Scientist: The target is the co-chaperone protein HscB homolog from Gammaproteobacteria.

Target sequence: MNHFELFGLTPRFELDASALAETYRLLQAKFHPDRFAAAPQGERLVAVSRAAQINEAYAILKAPVRRAEYLLSLNGHDLRGETRTLQDRAFLMQQMEWREQLDEVRTASDVDAAIDALRREIKDEHQQQMQHVQSQLDQQSWELAADTVRKLKFIEKMLEEIERLEDSLLEL

Starting binder: SRARELFERLASNPAALDAFFAAILAAVSGDDDDDDDEDEDLARRLRRLFNPDNEEWFIDFYELYVPR

A model of the two together, with the target as the first chain:
């Protein structure tokens, strides 16, 4: 039983986030370990395992990029074993430019403005790549979608790094 | 770990690092419109990004563009 089926969903990229959250609440209540406190140890262990499975599935399905990666794995394109390299010079140059800008933020005259400008530029690319992956998965263009997911994972890591940098500067 | 080992080996040899990045840039090159001088300039920019503060970035970059 895959994560979509655990939530009563057809495996596809588009889903209703509110409906997903509601199903999660119902599954959590059904399999919460407290409901099995008086049960035999074997049954309690199964309940703990099921609760963990529900939490993992929700974490994956809730996050669009993790959902896309999971959907690719169901269709024979597991990115963990991927050996193909990206063939996108424009994205490589963009990664380089973003990294150069981030390194320069620390010595900028207006650090807050530099962070905001960089974040906005990266978020704009994130949005474009999200639109690409949605279209590619809808068209079952699995290899193109895999490339786009790999780009999105890189982009999200960089946004997290920017968030951490901004947080460290505000601690003053 | 292979990316971390490569990171350490290349850190002691700037010319090898330049060649490494130039090879990556050539592998993603398009038509003849791309210039080898441009790739050399870009490789030097990539080498400057190759420093201890950017190790995680390099590992993520390596996994995208370097064959296993």
């Amino acid at each position: 039983m895959n994560h979509f089926e655990l939530f009563g969903l057809t495996p596809r990229f588009e889903l209703d986030a509110s409906a997903l959250a509601e199903t999660y609440r119902l599954l959590q209540a059904k399999f919460h370990p407290d409901r099995f406190a008086a049960a035999p140890q074997g049954e309690r262990l199964v309940a703990v395992s099921r609760a963990a499975q529900i939490n993992e599935a929700y974490a994956i399905l809730k996050a669009p990029v993790r959902r896309a990666e999971y959907l690719l794995s169901l269709n024979g394109h597991d990115l963990r074993g991927e050996t193909r390299t990206l063939q996108d010079r424009a994205f490589l140059m963009q990664q380089m430019e973003w990294r150069e800008q981030l390194d320069e933020v620390r010595t900028a005259s207006d650090v807050d403005a530099a962070i905001d400008a960089l974040r906005r530029e990266i978020k704009d690319e994130h949005q474009q790549q999200m639109q690409h992956v949605q279209s590619q998965l809808d068209q079952q263009s699995w290899e193109l979608a895999a490339d786009t997911v790999r780009k999105l994972k890189f982009i999200e890591k960089m946004l997290e790094e920017i968030e951490r940098l901004e947080d460290s500067l505000l601690e003053l | 770990s292979r990316a971390r080992e490569l990171f350490e080996r290349l850190a002691s040899n700037p010319a090898a690092l330049d060649a490494f990045f130039a090879a990556i840039l050539a592998a993603v090159s398009g038509d003849d419109d791309d210039d080898d001088d441009e790739d050399e300039d870009l490789a030097r920019r990539l080498r400057r990004l190759f420093n201890p503060d950017n190790e995680e970035w390099f590992i993520d970059f390596y996994e995208l563009y370097v064959p296993r």

All structures and binding outcomes here are computed predictions, not laboratory measurements.

What happens when the binder's Phe61 is changed to Gln?

Colleague: Phe61 rests against the target's Leu92. With the mutation, computed binding goes down, so the starting binder remains the parent. The glutamine hydrogen-bonds to target Gln95, but that probably doesn't repay the loss of a nonpolar ring against leucine.

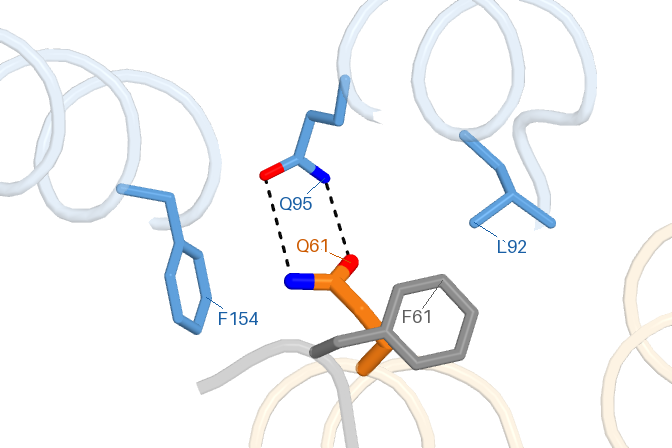
Phe61 to Gln, with the old side chain gray, the new one orange, and target Leu92, Gln95 and Phe154 blue. Throughout, dashed lines are the polar contacts of just the one model drawn; some don't hold up in repeat predictions, and the text doesn't count them.

Scientist: What about Asp34 to Glu?

Colleague: Asp34 sits in a binder loop with no lasting hold on the target. Computed binding stays about level, and the parent is kept. Glutamate finds no partner either, and it preserves the charge, which may be why it matters little.

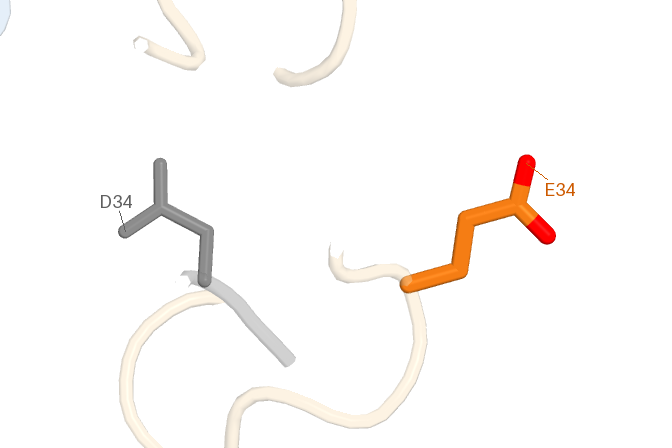
Asp34 to Glu, with the old binder overlaid on the new pose and no target residue near enough to draw.

Scientist: And Ser29 to Asp together with Glu56 to Trp?

Colleague: Ser29, in the binder's second helix, hydrogen-bonds to target Arg89, while Glu56, in the fourth, has no steady contact. Computed binding drops. The aspartate forms a salt bridge with Arg89, and the tryptophan reaches target Lys157, Met158 and Glu161. However, binder Asn54 loses its hydrogen bonds to target Arg99 and Asp103. That may outweigh the gains, though neither mutation can be blamed alone.

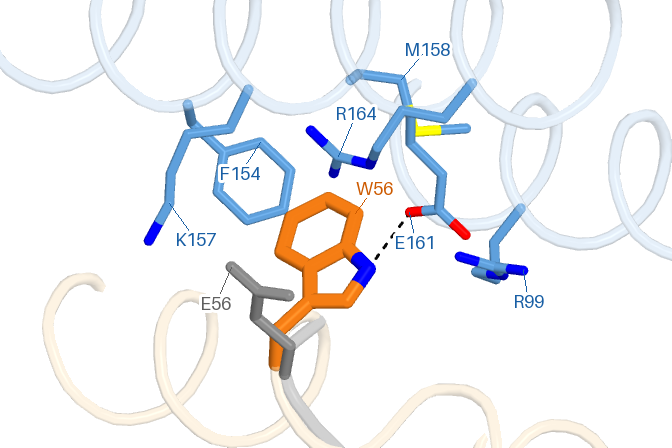
Glu56 to Trp, near target Lys157, Met158 and Glu161.

Scientist: How does Leu46 to Tyr fare?

Colleague: Leu46, in the third helix, lies against target Met96. This design sends computed binding sharply down. Tyrosine still touches Met96, so the contacts don't readily explain such a fall. Its larger ring and polar hydroxyl may fit poorly in a space suited to leucine.

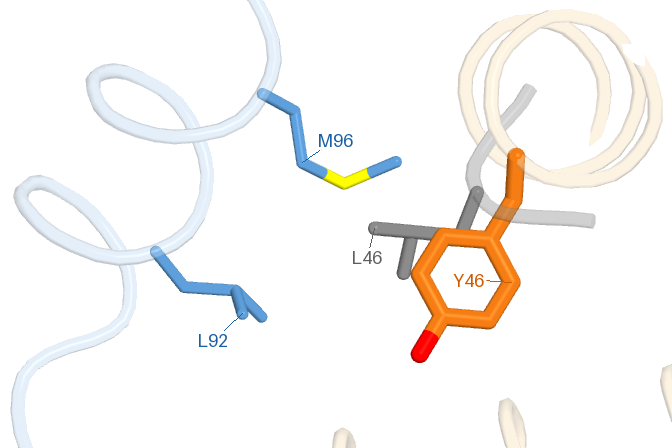
Leu46 to Tyr, beside target Leu92 and Met96.

Scientist: What does Leu64 to Phe do?

Colleague: Leu64, in the fourth helix, nestles among target Leu86, Arg150 and Phe154, and its backbone hydrogen-bonds to that of Leu86. Computed binding goes down a long way. Phenylalanine keeps only the Phe154 contact, and binder Glu63 loses its backbone bond to Arg150. The rigid ring probably keeps this end of the helix from settling against the target loop that carries Leu86.

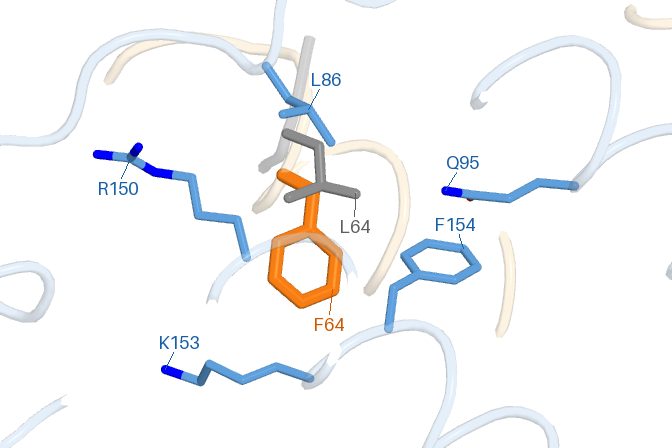
Leu64 to Phe, among target Leu86, Arg150 and Phe154.

Scientist: Suppose the mutation is Phe61 to Trp?

Colleague: The parent's ring touches target Leu92, and enlarging it lowers computed binding. Tryptophan keeps that contact, while binder Pro67 comes away from target Thr85. Since glutamine also falls short, this position seems to prefer a nonpolar group of about phenylalanine's size.

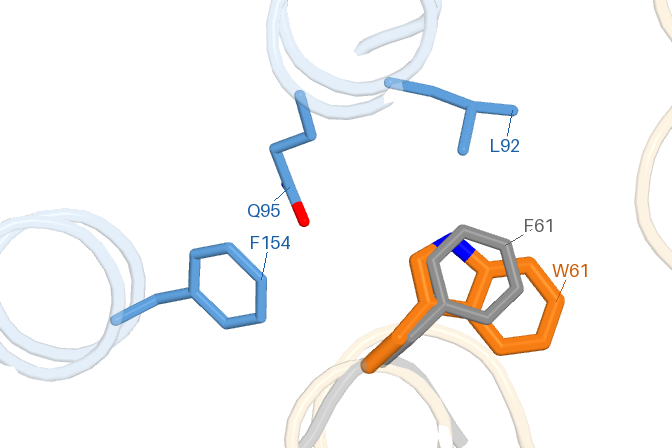
Phe61 to Trp, with target Leu92, Gln95 and Phe154.

Scientist: What comes of Trp57 to Ser with Leu64 to Glu?

Colleague: Trp57, in the fourth helix, lies across target Gln95, Arg99 and Phe154, and Leu64 holds target Leu86, Arg150 and Phe154. Computed binding falls steeply, and the binder adopts a different pose. The serine hydrogen-bonds to target Asp103, while the glutamate has no stable partner. Removing so much nonpolar surface probably unseats the helix, but each mutation's share is unknown.

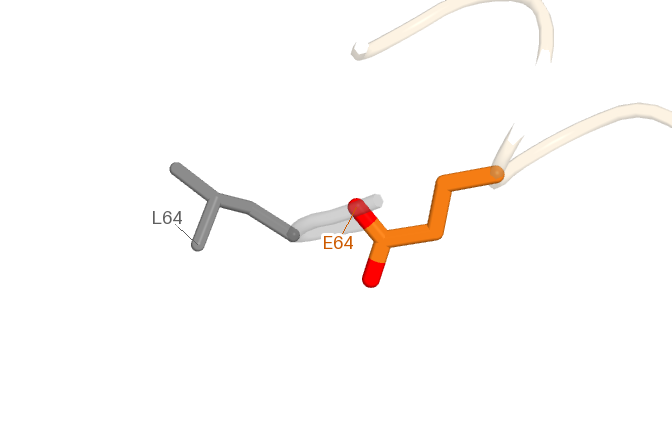
Leu64 to Glu, with the old binder overlaid on the new pose and no target residue within drawing range.

Scientist: How about Asp60 to Glu plus Tyr65 to Trp?

Colleague: Both sit in the fourth helix. Asp60 touches target Phe154 and makes a salt bridge with Lys157. Tyr65 contacts target Leu86, Leu92 and Gln95, hydrogen-bonding to Gln95 and the Leu92 backbone. Together the mutations bring computed binding down. Tryptophan adds contacts with target Asp88 and Phe91 but gives up the bond to Leu92, and glutamate loses the salt bridge. Broader contact may not make up for well-placed polar bonds.

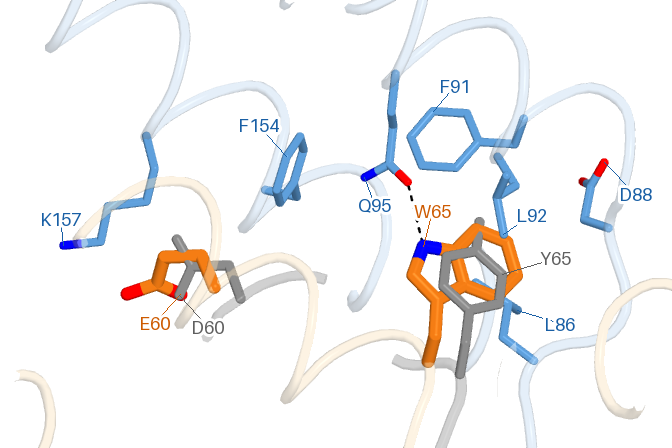
Tyr65 to Trp and Asp60 to Glu, with target residues including Phe91, Leu92, Gln95 and Lys157.

Scientist: And Leu42 to Lys?

Colleague: Leu42, in the third helix, leans on target Met93 and Met96. Computed binding hardly moves, so the parent stays. Lysine retains Met93 but loses Met96 and puts its charge near the positive target Arg89. New contacts from binder Val28 to target Gln87 and Asp88 may offset those costs.

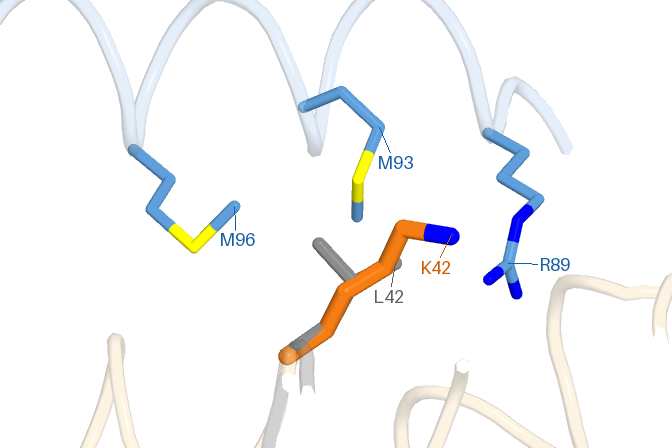
Leu42 to Lys, near target Arg89, Met93 and Met96.

Scientist: What follows from Val28 to Ile?

Colleague: Val28, in the second helix, sits against target Arg89. Computed binding goes down. Isoleucine keeps Arg89 and also reaches target Leu92, while binder Arg68 loses its hydrogen bond to the backbone of target Glu82. The local contacts offer no clear reason for the decline.

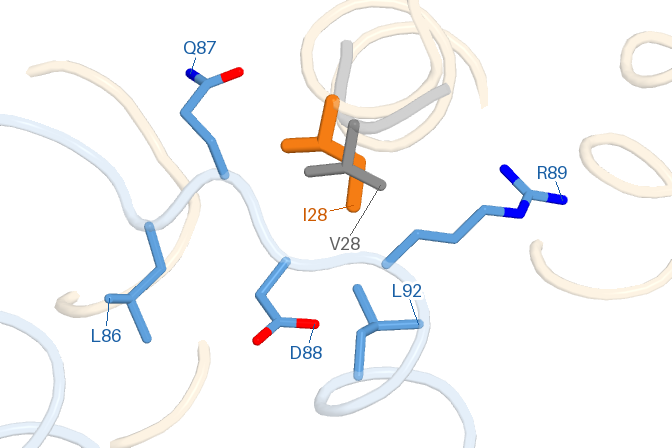
Val28 to Ile, with target Gln87, Arg89 and Leu92.

Scientist: What about Glu56 to Trp paired with Val66 to Phe?

Colleague: Glu56 has no regular partner, and Val66, in the binder's tail, only grazes target Thr85. There is a large drop in computed binding. Tryptophan again meets target Lys157, Met158 and Glu161, while phenylalanine makes no steady contact. Binder Tyr65 loses its bond to target Leu92, and binder Pro67 leaves Thr85, suggesting a disturbed tail. Both designs containing Trp56 do worse, but neither isolates it.

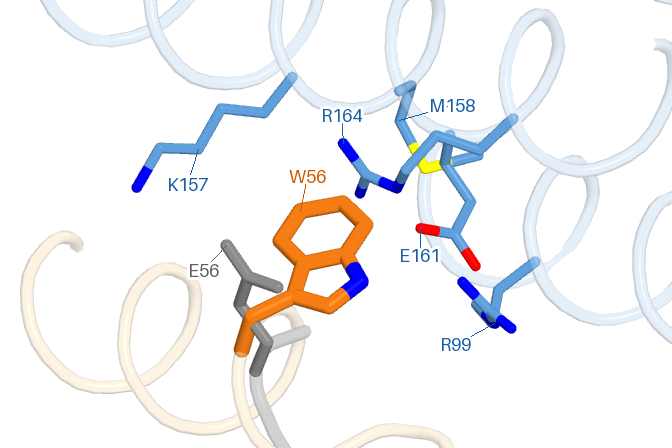
Glu56 to Trp, alongside target Lys157, Met158, Glu161 and Arg164.

Scientist: How does Ala11 to Lys turn out?

Colleague: Ala11 is in the first helix and has no steady contact with the target. Computed binding goes up, and this design becomes the parent. Lysine doesn't engage the target either, but backbone hydrogen bonds appear from binder Ala27 to target Gln87 and from binder Leu64 to target Arg150. The effect is presumably indirect, perhaps from adding positive charge to a very acidic binder.

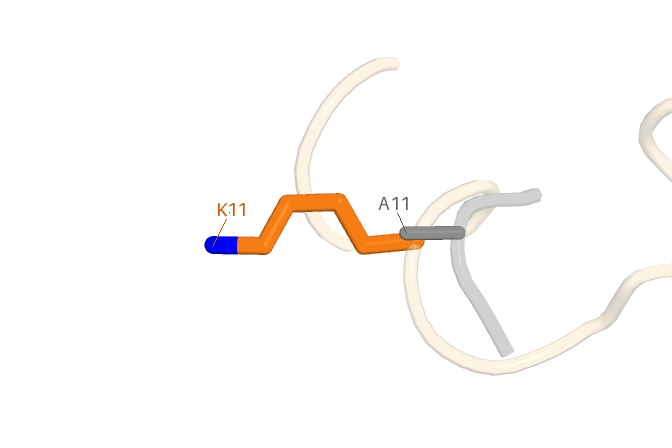
Ala11 to Lys, with no target residue close enough to show.

Scientist: On that parent, what does Tyr65 to Val do?

Colleague: Tyr65 touches target Leu86, Leu92 and Gln95, hydrogen-bonds to Gln95 and the Leu92 backbone, and now bonds through its own backbone to target Thr85. Computed binding declines. Valine retains just the Thr85 bond and the Leu92 contact, and binder Leu25, Ala27 and Val28 lose contacts too. It is probably too short to span this patch, and it lacks tyrosine's hydroxyl.

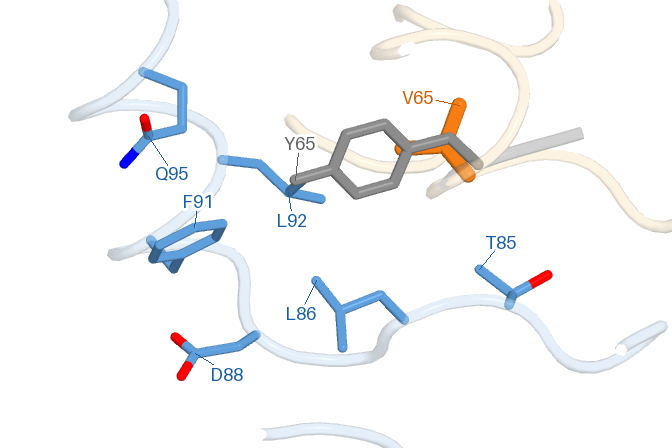
Tyr65 to Val, among target Thr85, Leu86, Leu92 and Gln95.

Scientist: And Leu25 to Trp with Leu64 to Tyr?

Colleague: Leu25, in the second helix, touches target Leu92, and Leu64 sits among target Leu86, Arg150 and Phe154. The pair takes computed binding down. Tryptophan lies against target Arg89 and Met93 instead. Tyrosine keeps the backbone bond to Leu86 and reaches target Leu79 and Lys153, but no longer packs against Leu86. Binder Ser29 and Asp39 both release Arg89, a plausible cost that can't be assigned to either mutation alone.

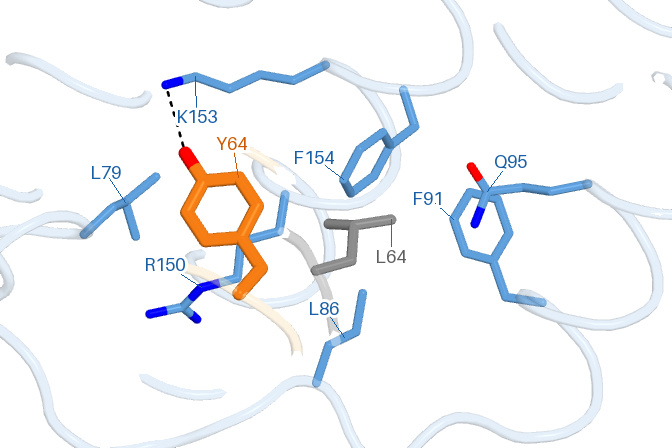
Leu64 to Tyr, with target Leu79, Leu86, Arg150, Lys153 and Phe154.

Scientist: What happens with Asp41 to Glu and Ala43 to Lys?

Colleague: Both are in the third helix, and neither has a lasting target contact. Computed binding rises, making this the new parent. The new side chains also stay clear of the target, and binder Trp57 and Tyr65 even lose some contact, so the interface doesn't explain the gain. Glutamate favors helices more than aspartate does, and lysine may offset nearby acidic residues, so a steadier helix is one possibility.

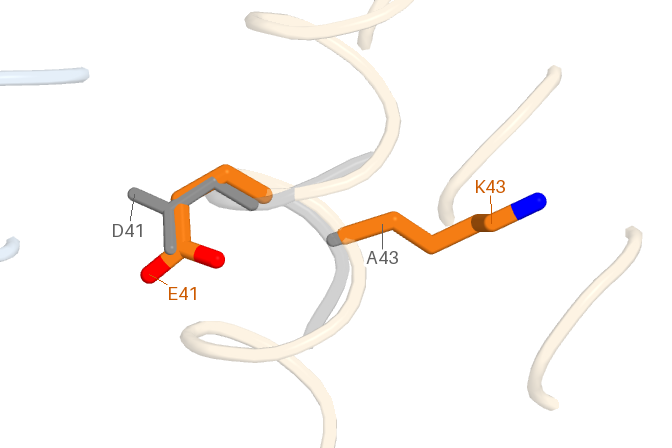
Asp41 to Glu and Ala43 to Lys, with no target residue near enough to appear.

Scientist: How about Leu49 to Phe?

Colleague: Leu49, in the third helix, fits against target Met96, Arg99 and Glu100. Computed binding goes down heavily. Phenylalanine touches the same residues, but binder Asn54 loses its hydrogen bonds to target Arg99 and Asp103. The bulkier ring likely pushes those neighboring polar groups out of alignment.

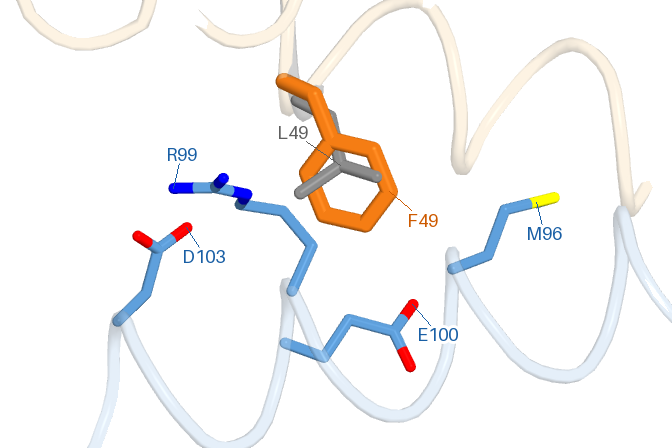
Leu49 to Phe, beside target Met96, Arg99, Glu100 and Asp103.

Scientist: What of Ala27 to Gln combined with Asp53 to Glu?

Colleague: Ala27, in the second helix, bonds through its backbone to target Gln87, and Asp53, in a loop, just brushes target Arg99. Computed binding is essentially unchanged, and the parent stands. The glutamine hydrogen-bonds to target Thr85, while the glutamate has no steady partner. Binder Pro67 also meets Thr85 as binder Tyr65 leaves it, so gains and losses may cancel.

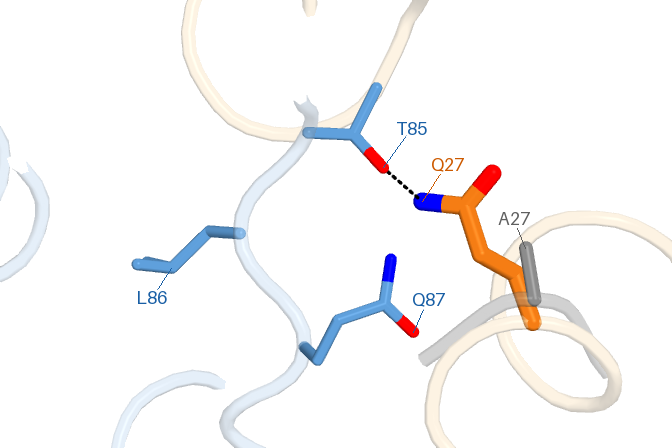
Ala27 to Gln, near target Thr85, Leu86 and Gln87.

Scientist: And Ile59 to Val?

Colleague: Ile59 is in the fourth helix but doesn't engage the target. Computed binding holds about steady, and the mutation isn't kept. Valine makes no lasting contact either. Some contacts with target Thr85 and Gln87 shift, but trimming this side chain seems to be tolerated.

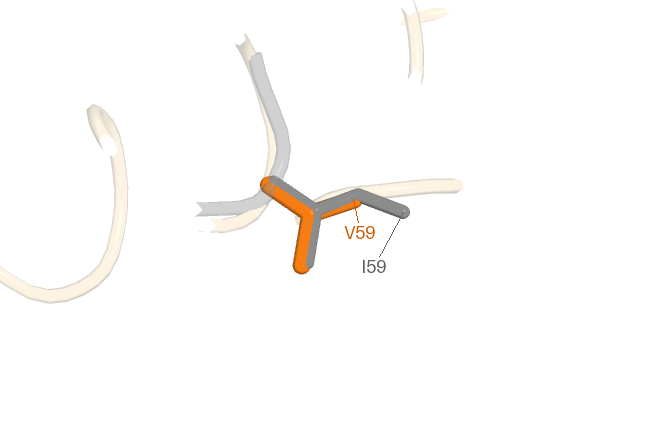
Ile59 to Val, with no target residue close enough to draw.

Scientist: Which design is best overall?

Colleague: It is the one carrying Ala11 to Lys, Asp41 to Glu and Ala43 to Lys. Its computed binding is up from the start, and its interface is predicted with confidence.

Final binder: SRARELFERLKSNPAALDAFFAAILAAVSGDDDDDDDEDEELKRRLRRLFNPDNEEWFIDFYELYVPR

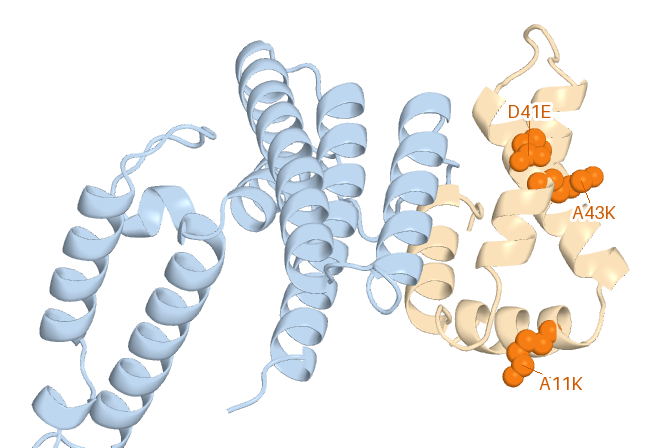
The whole final complex, with the target pale blue, the binder pale orange and the side chains that differ from the start as orange spheres.

Scientist: So what does this target want from a binder?

Colleague: The predictions favor closely fitted nonpolar side chains along target Leu86, Leu92, Met96 and Phe154. On the binder, that means leucine at 46, 49 and 64, where single aromatic replacements cost the most. Valine is preferred to isoleucine at 28, tyrosine to valine at 65, and phenylalanine to glutamine or tryptophan at 61, although Phe61 has no steady contact in the final model. Binder Leu25 and Trp57 also line the interface, but neither is changed alone, while position 42 tolerates lysine.

Around that core, the favored designs keep their polar pairings: binder Ser29 and Asp39 with target Arg89, binder Arg45 with target Glu100, binder Asn54 with target Arg99 and Asp103, binder Asp60 with target Lys157, and the backbone of binder Leu64 with that of target Leu86.

The predictions argue against adding bulk just to gain contacts, or stripping out the existing aromatic rings. They favor preserving the binding face and placing charged, helix-friendly residues away from it, as at 11, 41 and 43, though the reason for those gains remains uncertain.